A lone tryptophan sits among the charged side chains and small helical residues that make up this binding site, on a coiled coil domain-containing protein from Methanomicrobiales. The binder is an 87-residue helical minibinder. Every structure and outcome here is computed, with no affinity measurements behind them.

Target sequence: MTARTAYEEKIQAQFEEFTAEIEKLKDKARTAKEQAQVDYADQIRDLEALRDDLEKQFETFRASGDEAWDEVRQGLDKAAGELGRALDRALVKLKGL

Starting binder: SMSTLEERRAEAEEIMREARGADDPSPAGAREFLEQEYERAFARLEELDAAGASKEELLRVARRMLILSILINELDREIAAEEDDDD

The two are predicted to dock like this:
Amino acid sequence: MTARTAYEEKIQAQFEEFTAEIEKLKDKARTAKEQAQVDYADQIRDLEALRDDLEKQFETFRASGDEAWDEVRQGLDKAAGELGRALDRALVKLKGL
Amino acid sequence: SMSTLEERRAEAEEIMREARGADDPSPAGAREFLEQEYERAFARLEELDAAGASKEELLRVARRMLILSILINELDREIAAEEDDDD
């Protein structure tokens, strides 16, 4: 295992965890009262957009081959960081469900 | 399947506590500490790779890098919001 593949495995695992948590939030929103459903829709939409961006950065990383992975890594770091922060904030806000 | 995010959050809180306990506890000072820790972790990951370290060691350091990047993003937003009083 190399430094690059260790990093890739951790990003892959994190992407899968974030995706599962977003699906849990969608399930919670589906069973909530109508007013709460409206409040959650924007948050879930934002989370899904950030997940899609992370997926796109991950595909770029996989496609780069042996290009300077340091630069591609920085893009993945940013995308994962943005989603992780947004998800943490959403979980706190929606805990009252 | 459960609480992996909770474990990440718990580790992140511990790391942030260290950053806030450094010489400059302001958001900018904490960010500087975390950036230095990230650079150290990246250098360590490359060193472990060159030394033929175990998969477990490589993955532990890579996980730390990810947590640090999330915290740096969090502080970057806090710093950007200071002028606007965004909260």

All mutations are in the binder, and each trial is built on and compared with the best design so far.

Is binding predicted to be tighter or looser after L5A, F42L, A62V and R63K? Tighter, and all four carry forward. In the binder's third helix, Val62 adds target Tyr7 to the Ala6 and Lys10 that alanine touched, plausibly filling spare room, while Lys63 stays against target Lys10. Ala5 trades packing on target Glu21 for a backbone hydrogen bond to Glu17, and binder Arg8 gains salt bridges to both. Leu42 loses target Trp69 and Asp70, so not every mutation necessarily helps.

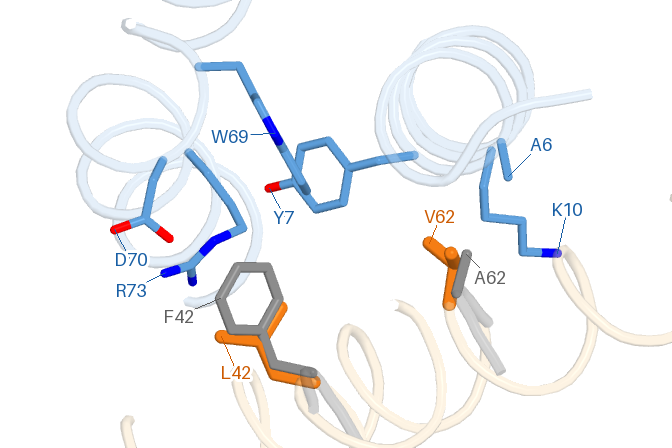
A62V and F42L near target Tyr7, Lys10 and Trp69, with old side chains gray, new ones orange and target residues blue. These views use one predicted model apiece and draw its polar contacts as dashes; a bond that most other predictions lack is treated as absent in the text.

Is the T4I, L42R, L45I, I70V variant predicted to be affinity-enhancing, affinity-reducing or neutral? Strongly affinity-reducing, with no reliable bound structure. The original residues touched target Glu17, Arg73, Ala3 and the Gly84–Arg85 stretch, respectively. Arginine at binder position 42 might repel target Arg73, but no single cause is isolated.

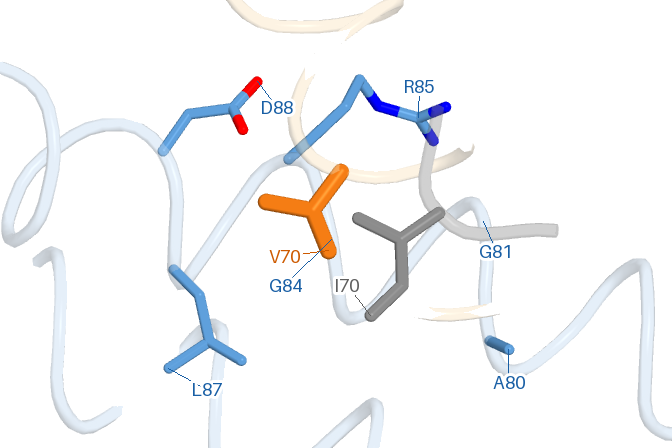
I70V near target Gly81, Gly84 and Arg85.

Would V62I with I70V be expected to raise or lower binding? Lower it sharply; the model cannot place the binder with confidence. Isoleucine may crowd the spot Val62 fills against target Ala6, Tyr7 and Lys10, while Val70 offers less bulk toward target Gly84 and Arg85.

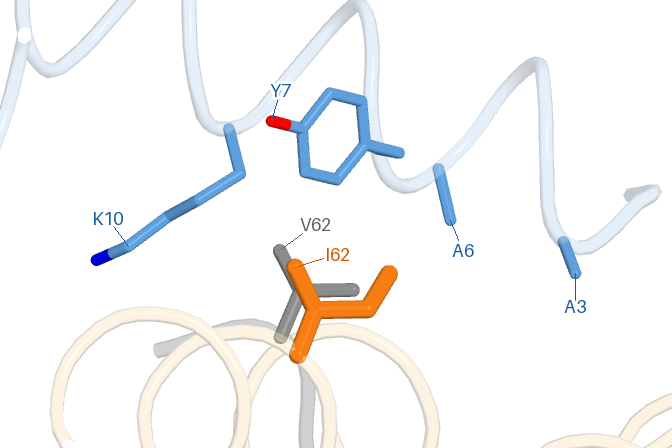
V62I beside target Ala6, Tyr7 and Lys10.

Do K63M and M65L tend to improve or spoil predicted binding? They spoil it badly, leaving no trustworthy complex. Binder Lys63 lay against target Lys10, and Met65 only grazed target Arg73. These modest contacts do not explain so large a loss.

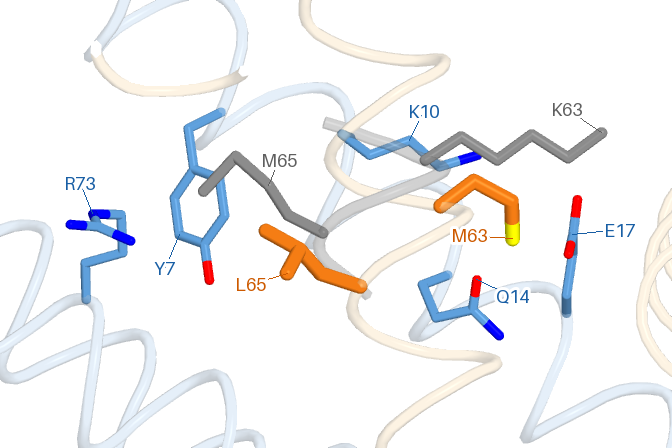
K63M and M65L with target Tyr7, Lys10 and Arg73.

Assume L59Y and R77S are introduced. Is binding predicted to drop? No, it is predicted to rise, and both are kept. Tyr59, in the binder's third helix, preserves leucine's packing on target Met1, Ala6 and Glu9 and adds a hydrogen bond to Glu9. Farther along, Ser77 hydrogen-bonds to target Arg85, where arginine had put two positive charges close together. Either the new bonds or the relieved repulsion could account for the gain.

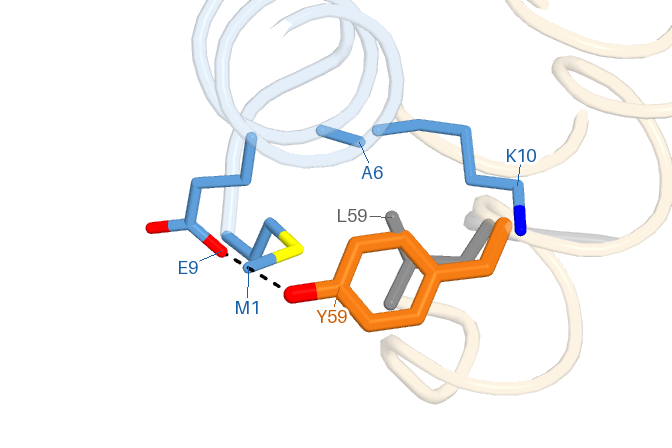
L59Y among target Met1, Ala6, Glu9 and Lys10.

Tighter or looser predicted binding after Y38H and L42F? Much tighter, and this becomes the best design so far. Both lie in the binder's second helix. Phe42 returns, covering target Trp69, Asp70 and Arg73 where leucine reached only Arg73; its broad ring probably suits the tryptophan and neighboring side-chain stems. His38 keeps tyrosine's hydrogen bond to target Asp77 but gives up the one to Arg73. Their separate contributions are unknown.

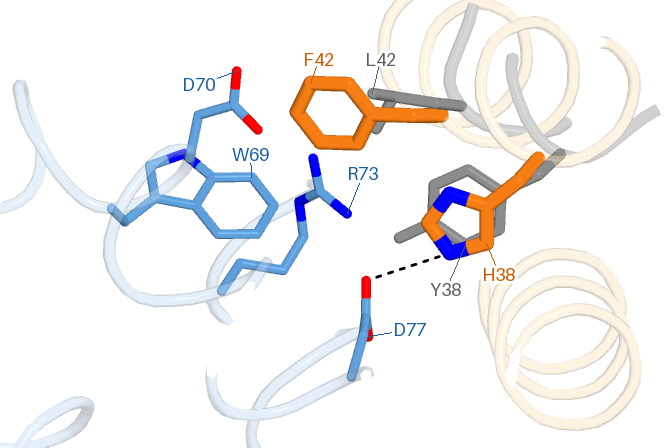
Y38H and L42F facing target Trp69, Asp70, Arg73 and Asp77.

How would the model classify K63R with E74K: affinity-enhancing, affinity-reducing or neutral? Affinity-reducing. Arg63 still touches target Lys10, although binder Tyr59 no longer does. Binder Glu74 rested on target Arg85 near the like-charged Asp88, whereas lysine hardly reaches Arg85. Reversing the charge may simply exchange one repulsion for another.

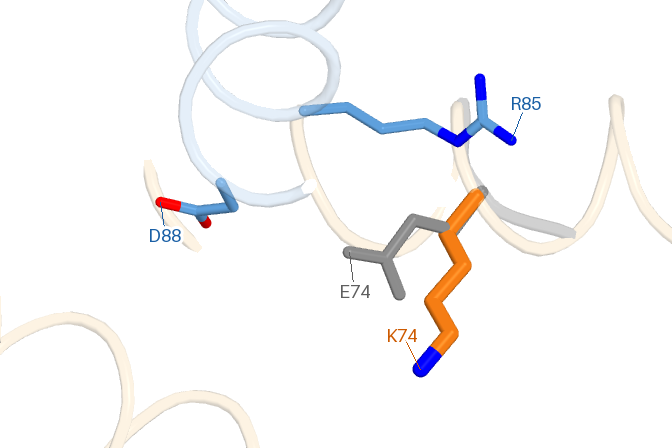
E74K near target Arg85 and Asp88.

Relative to the best design so far, should T4G, F42M, L45F and E74K raise or lower predicted binding? Lower it considerably. Met42 retains target Arg73 but loses Trp69 and Asp70, again suggesting that the ring matters. Phe45 adds target Ala6 to leucine's contact with Ala3, and Lys74 still rests on target Arg85. Position 4 is peripheral before and after, though glycine may weaken the binder's first helix.

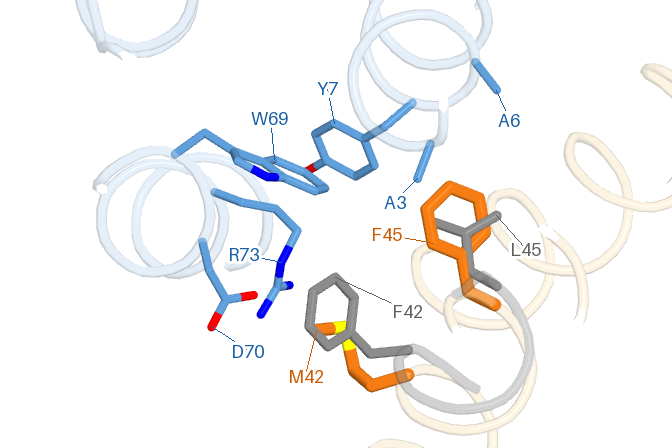
L45F and F42M with target Ala3, Ala6, Trp69 and Arg73.

Are R8K and E74R predicted to improve or spoil binding? To spoil it severely. From the binder's first helix, Arg8 lay on target Phe18 and formed salt bridges with Glu21 and Asp88. Lysine merely brushes target Gln14 and Glu17, so charge alone seems unable to replace arginine's reach and forked tip. Arg74 also loses most of glutamate's contact with target Arg85.

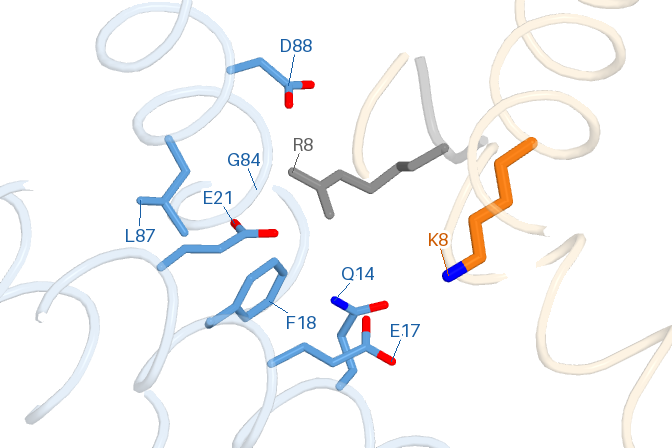
R8K near target Phe18, Glu21 and Asp88.

Suppose R9K, Y59L, V62W and L66S are introduced. Is binding predicted to drop? Yes, steeply, and no credible docking emerges. Binder Arg9 only skimmed target Asp88, but the other positions are well engaged. Leu59 cannot make tyrosine's hydrogen bond, tryptophan probably overfills valine's place against target Tyr7, Lys10 and Ile11, and serine lacks Leu66's nonpolar bulk against target Gln14, Phe18 and Ala80.

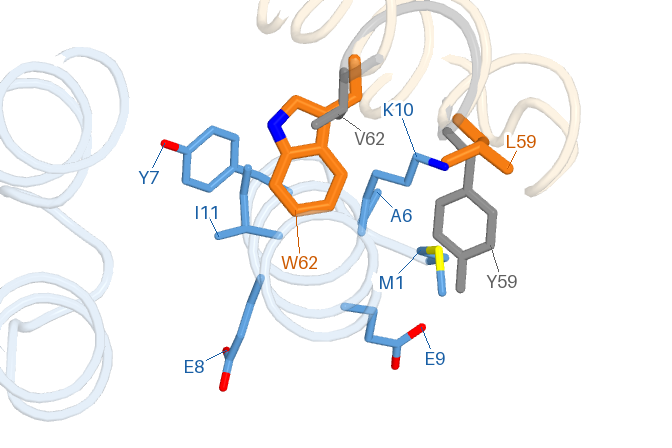
V62W and Y59L laid onto the earlier design's pose, near target Tyr7, Glu9, Lys10 and Ile11.

Is modelled binding tighter or looser after R8M and Y59Q? Far looser. Uncharged Met8 forfeits arginine's salt bridges and its contact with target Phe18, just grazing Gln14. Gln59 keeps only target Ala6, losing Met1, Glu9 and Lys10. New salt bridges from binder Lys55 and Glu74 to target Glu9 and Arg85 apparently cannot compensate.

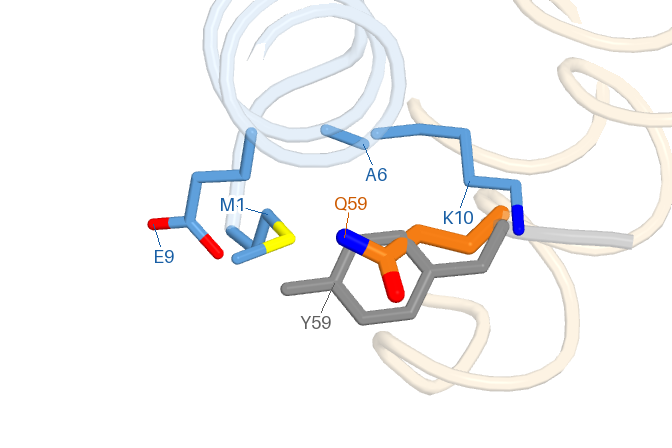
Y59Q with target Met1, Ala6, Glu9 and Lys10.

Does L58M with S77G compute as affinity-enhancing, affinity-reducing or neutral? About neutral, so neither is adopted. Met58 covers target Met1 and Ala6 just as leucine does. Binder Ser77 by now makes only glancing contact with target Arg85, as does glycine, suggesting that its earlier hydrogen bond is dispensable.

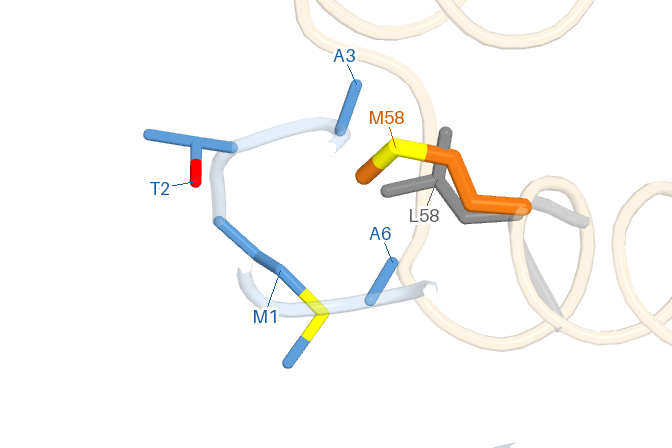
L58M beside target Met1 and Ala6.

Would Y59W, M65D, L66M and E74V be expected to raise or lower binding? Lower it greatly, with no dependable binding geometry. All four alter contacts from the binder's third helix. Aspartate may be especially costly, putting a short, charged group where Met65 lay against target Tyr7 and Arg73, but the blame cannot be divided.

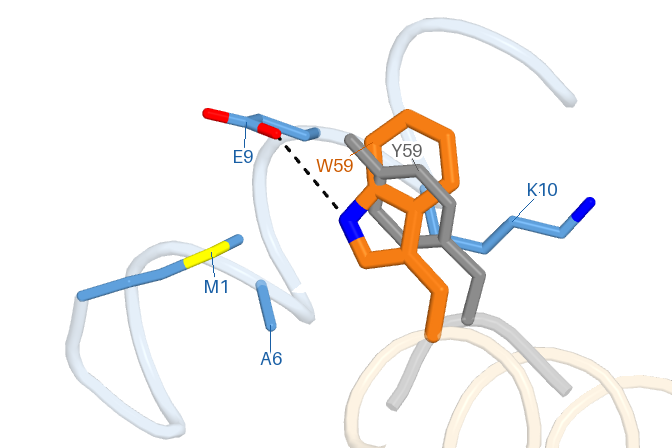
Y59W near target Met1, Ala6, Glu9 and Lys10.

Does the model suggest that I70V and E74D improve or spoil binding? They spoil it. Val70 touches the same target Gly81, Gly84 and Arg85 as isoleucine, and Asp74 even gains a salt bridge to Arg85, while binder Lys63 loses target Lys10. The contacts explain little, though shorter side chains may fit less snugly.

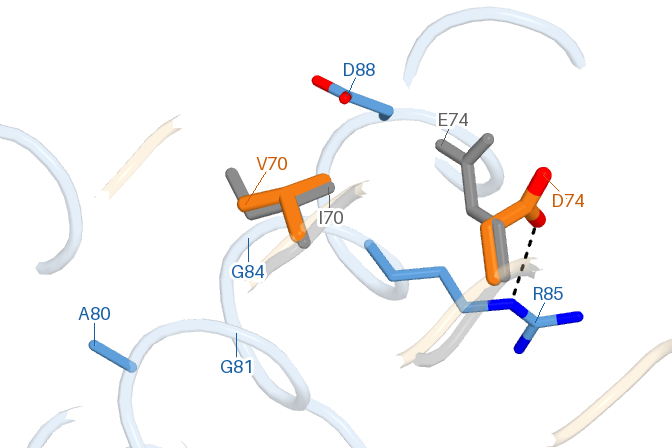
I70V and E74D facing target Gly81, Gly84, Arg85 and Asp88.

Assume D49Y and S69Y are introduced. Is binding predicted to drop? Yes, substantially. Binder Asp49 hydrogen-bonded to the backbone of target Ala3, near the start of a helix, where negative charge is often welcome. Tyrosine loses that bond and shifts toward target Met1 and Thr2. Tyr69 adds target Lys78 to serine's contact with Asp77, but binder Asn73 leaves target Gly81, perhaps because the ring wedges the helices apart.

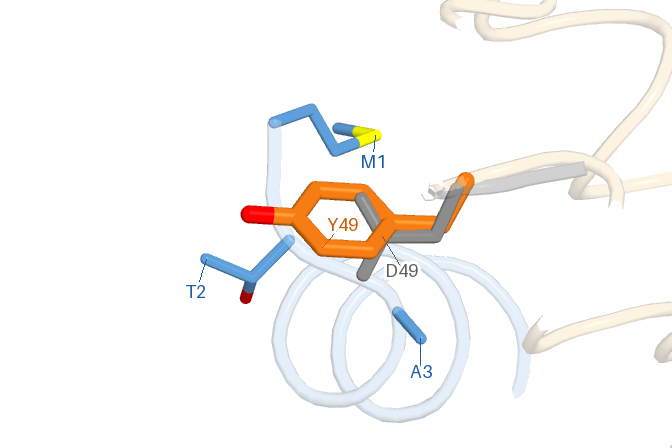
D49Y near target Met1, Thr2 and Ala3.

Tighter or looser predicted binding after L58F, Y59F, L66A and S77R? Much looser, without a convincing bound arrangement. Phe58 adds bulk where leucine met target Met1 and Ala6, and Phe59 lacks the hydroxyl for bonding to target Glu9. Ala66 probably leaves a gap by target Phe18, and Arg77 may restore repulsion with target Arg85.

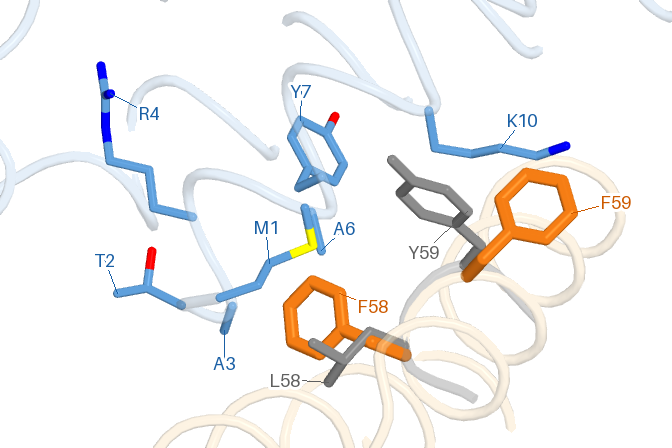
Y59F and L58F laid onto the earlier design's pose, near target Met1, Ala6 and Lys10.

The best design overall comes from the Y38H and L42F trial. It differs from the start by L5A, Y38H, L59Y, A62V, R63K and R77S, and is predicted to bind far better, with a confidently modelled interface.

Final binder: SMSTAEERRAEAEEIMREARGADDPSPAGAREFLEQEHERAFARLEELDAAGASKEELYRVVKRMLILSILINELDSEIAAEEDDDD

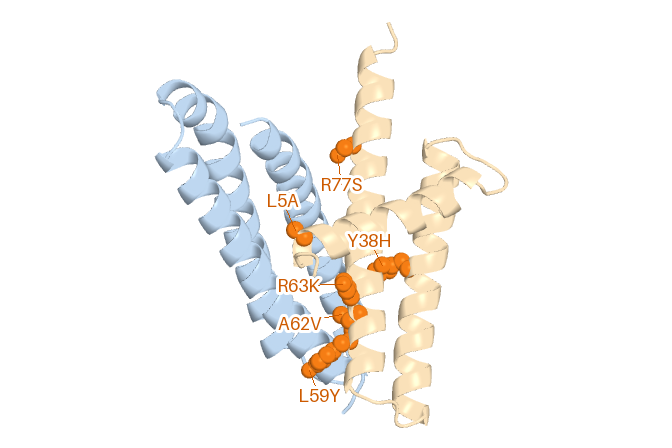
The final complex, with the target pale blue, the binder pale orange and side chains that differ from the start as orange spheres.

The predictions favor a binder whose third helix lays well-fitted side chains along the target: Tyr59 bonding to target Glu9, Val62 against Tyr7 and Ile11, Met65 against Tyr7 and Arg73, Leu66 by Phe18, and Ile70 over Gly81 and Gly84. From the other helices, they favor Phe42 on target Trp69, His38 bonding to Asp77, Asp49 at the Ala3 backbone, and Arg8 bridging Glu21 and Asp88. Binder position 58 appears to accept leucine or methionine, and position 77 serine or glycine.

The predictions disfavor enlarging binder positions 62 or 69, shrinking 66 or 70, replacing Arg8 or Glu74, and adding positive charge near target Arg85. Because every trial combines mutations, each preference remains an inference.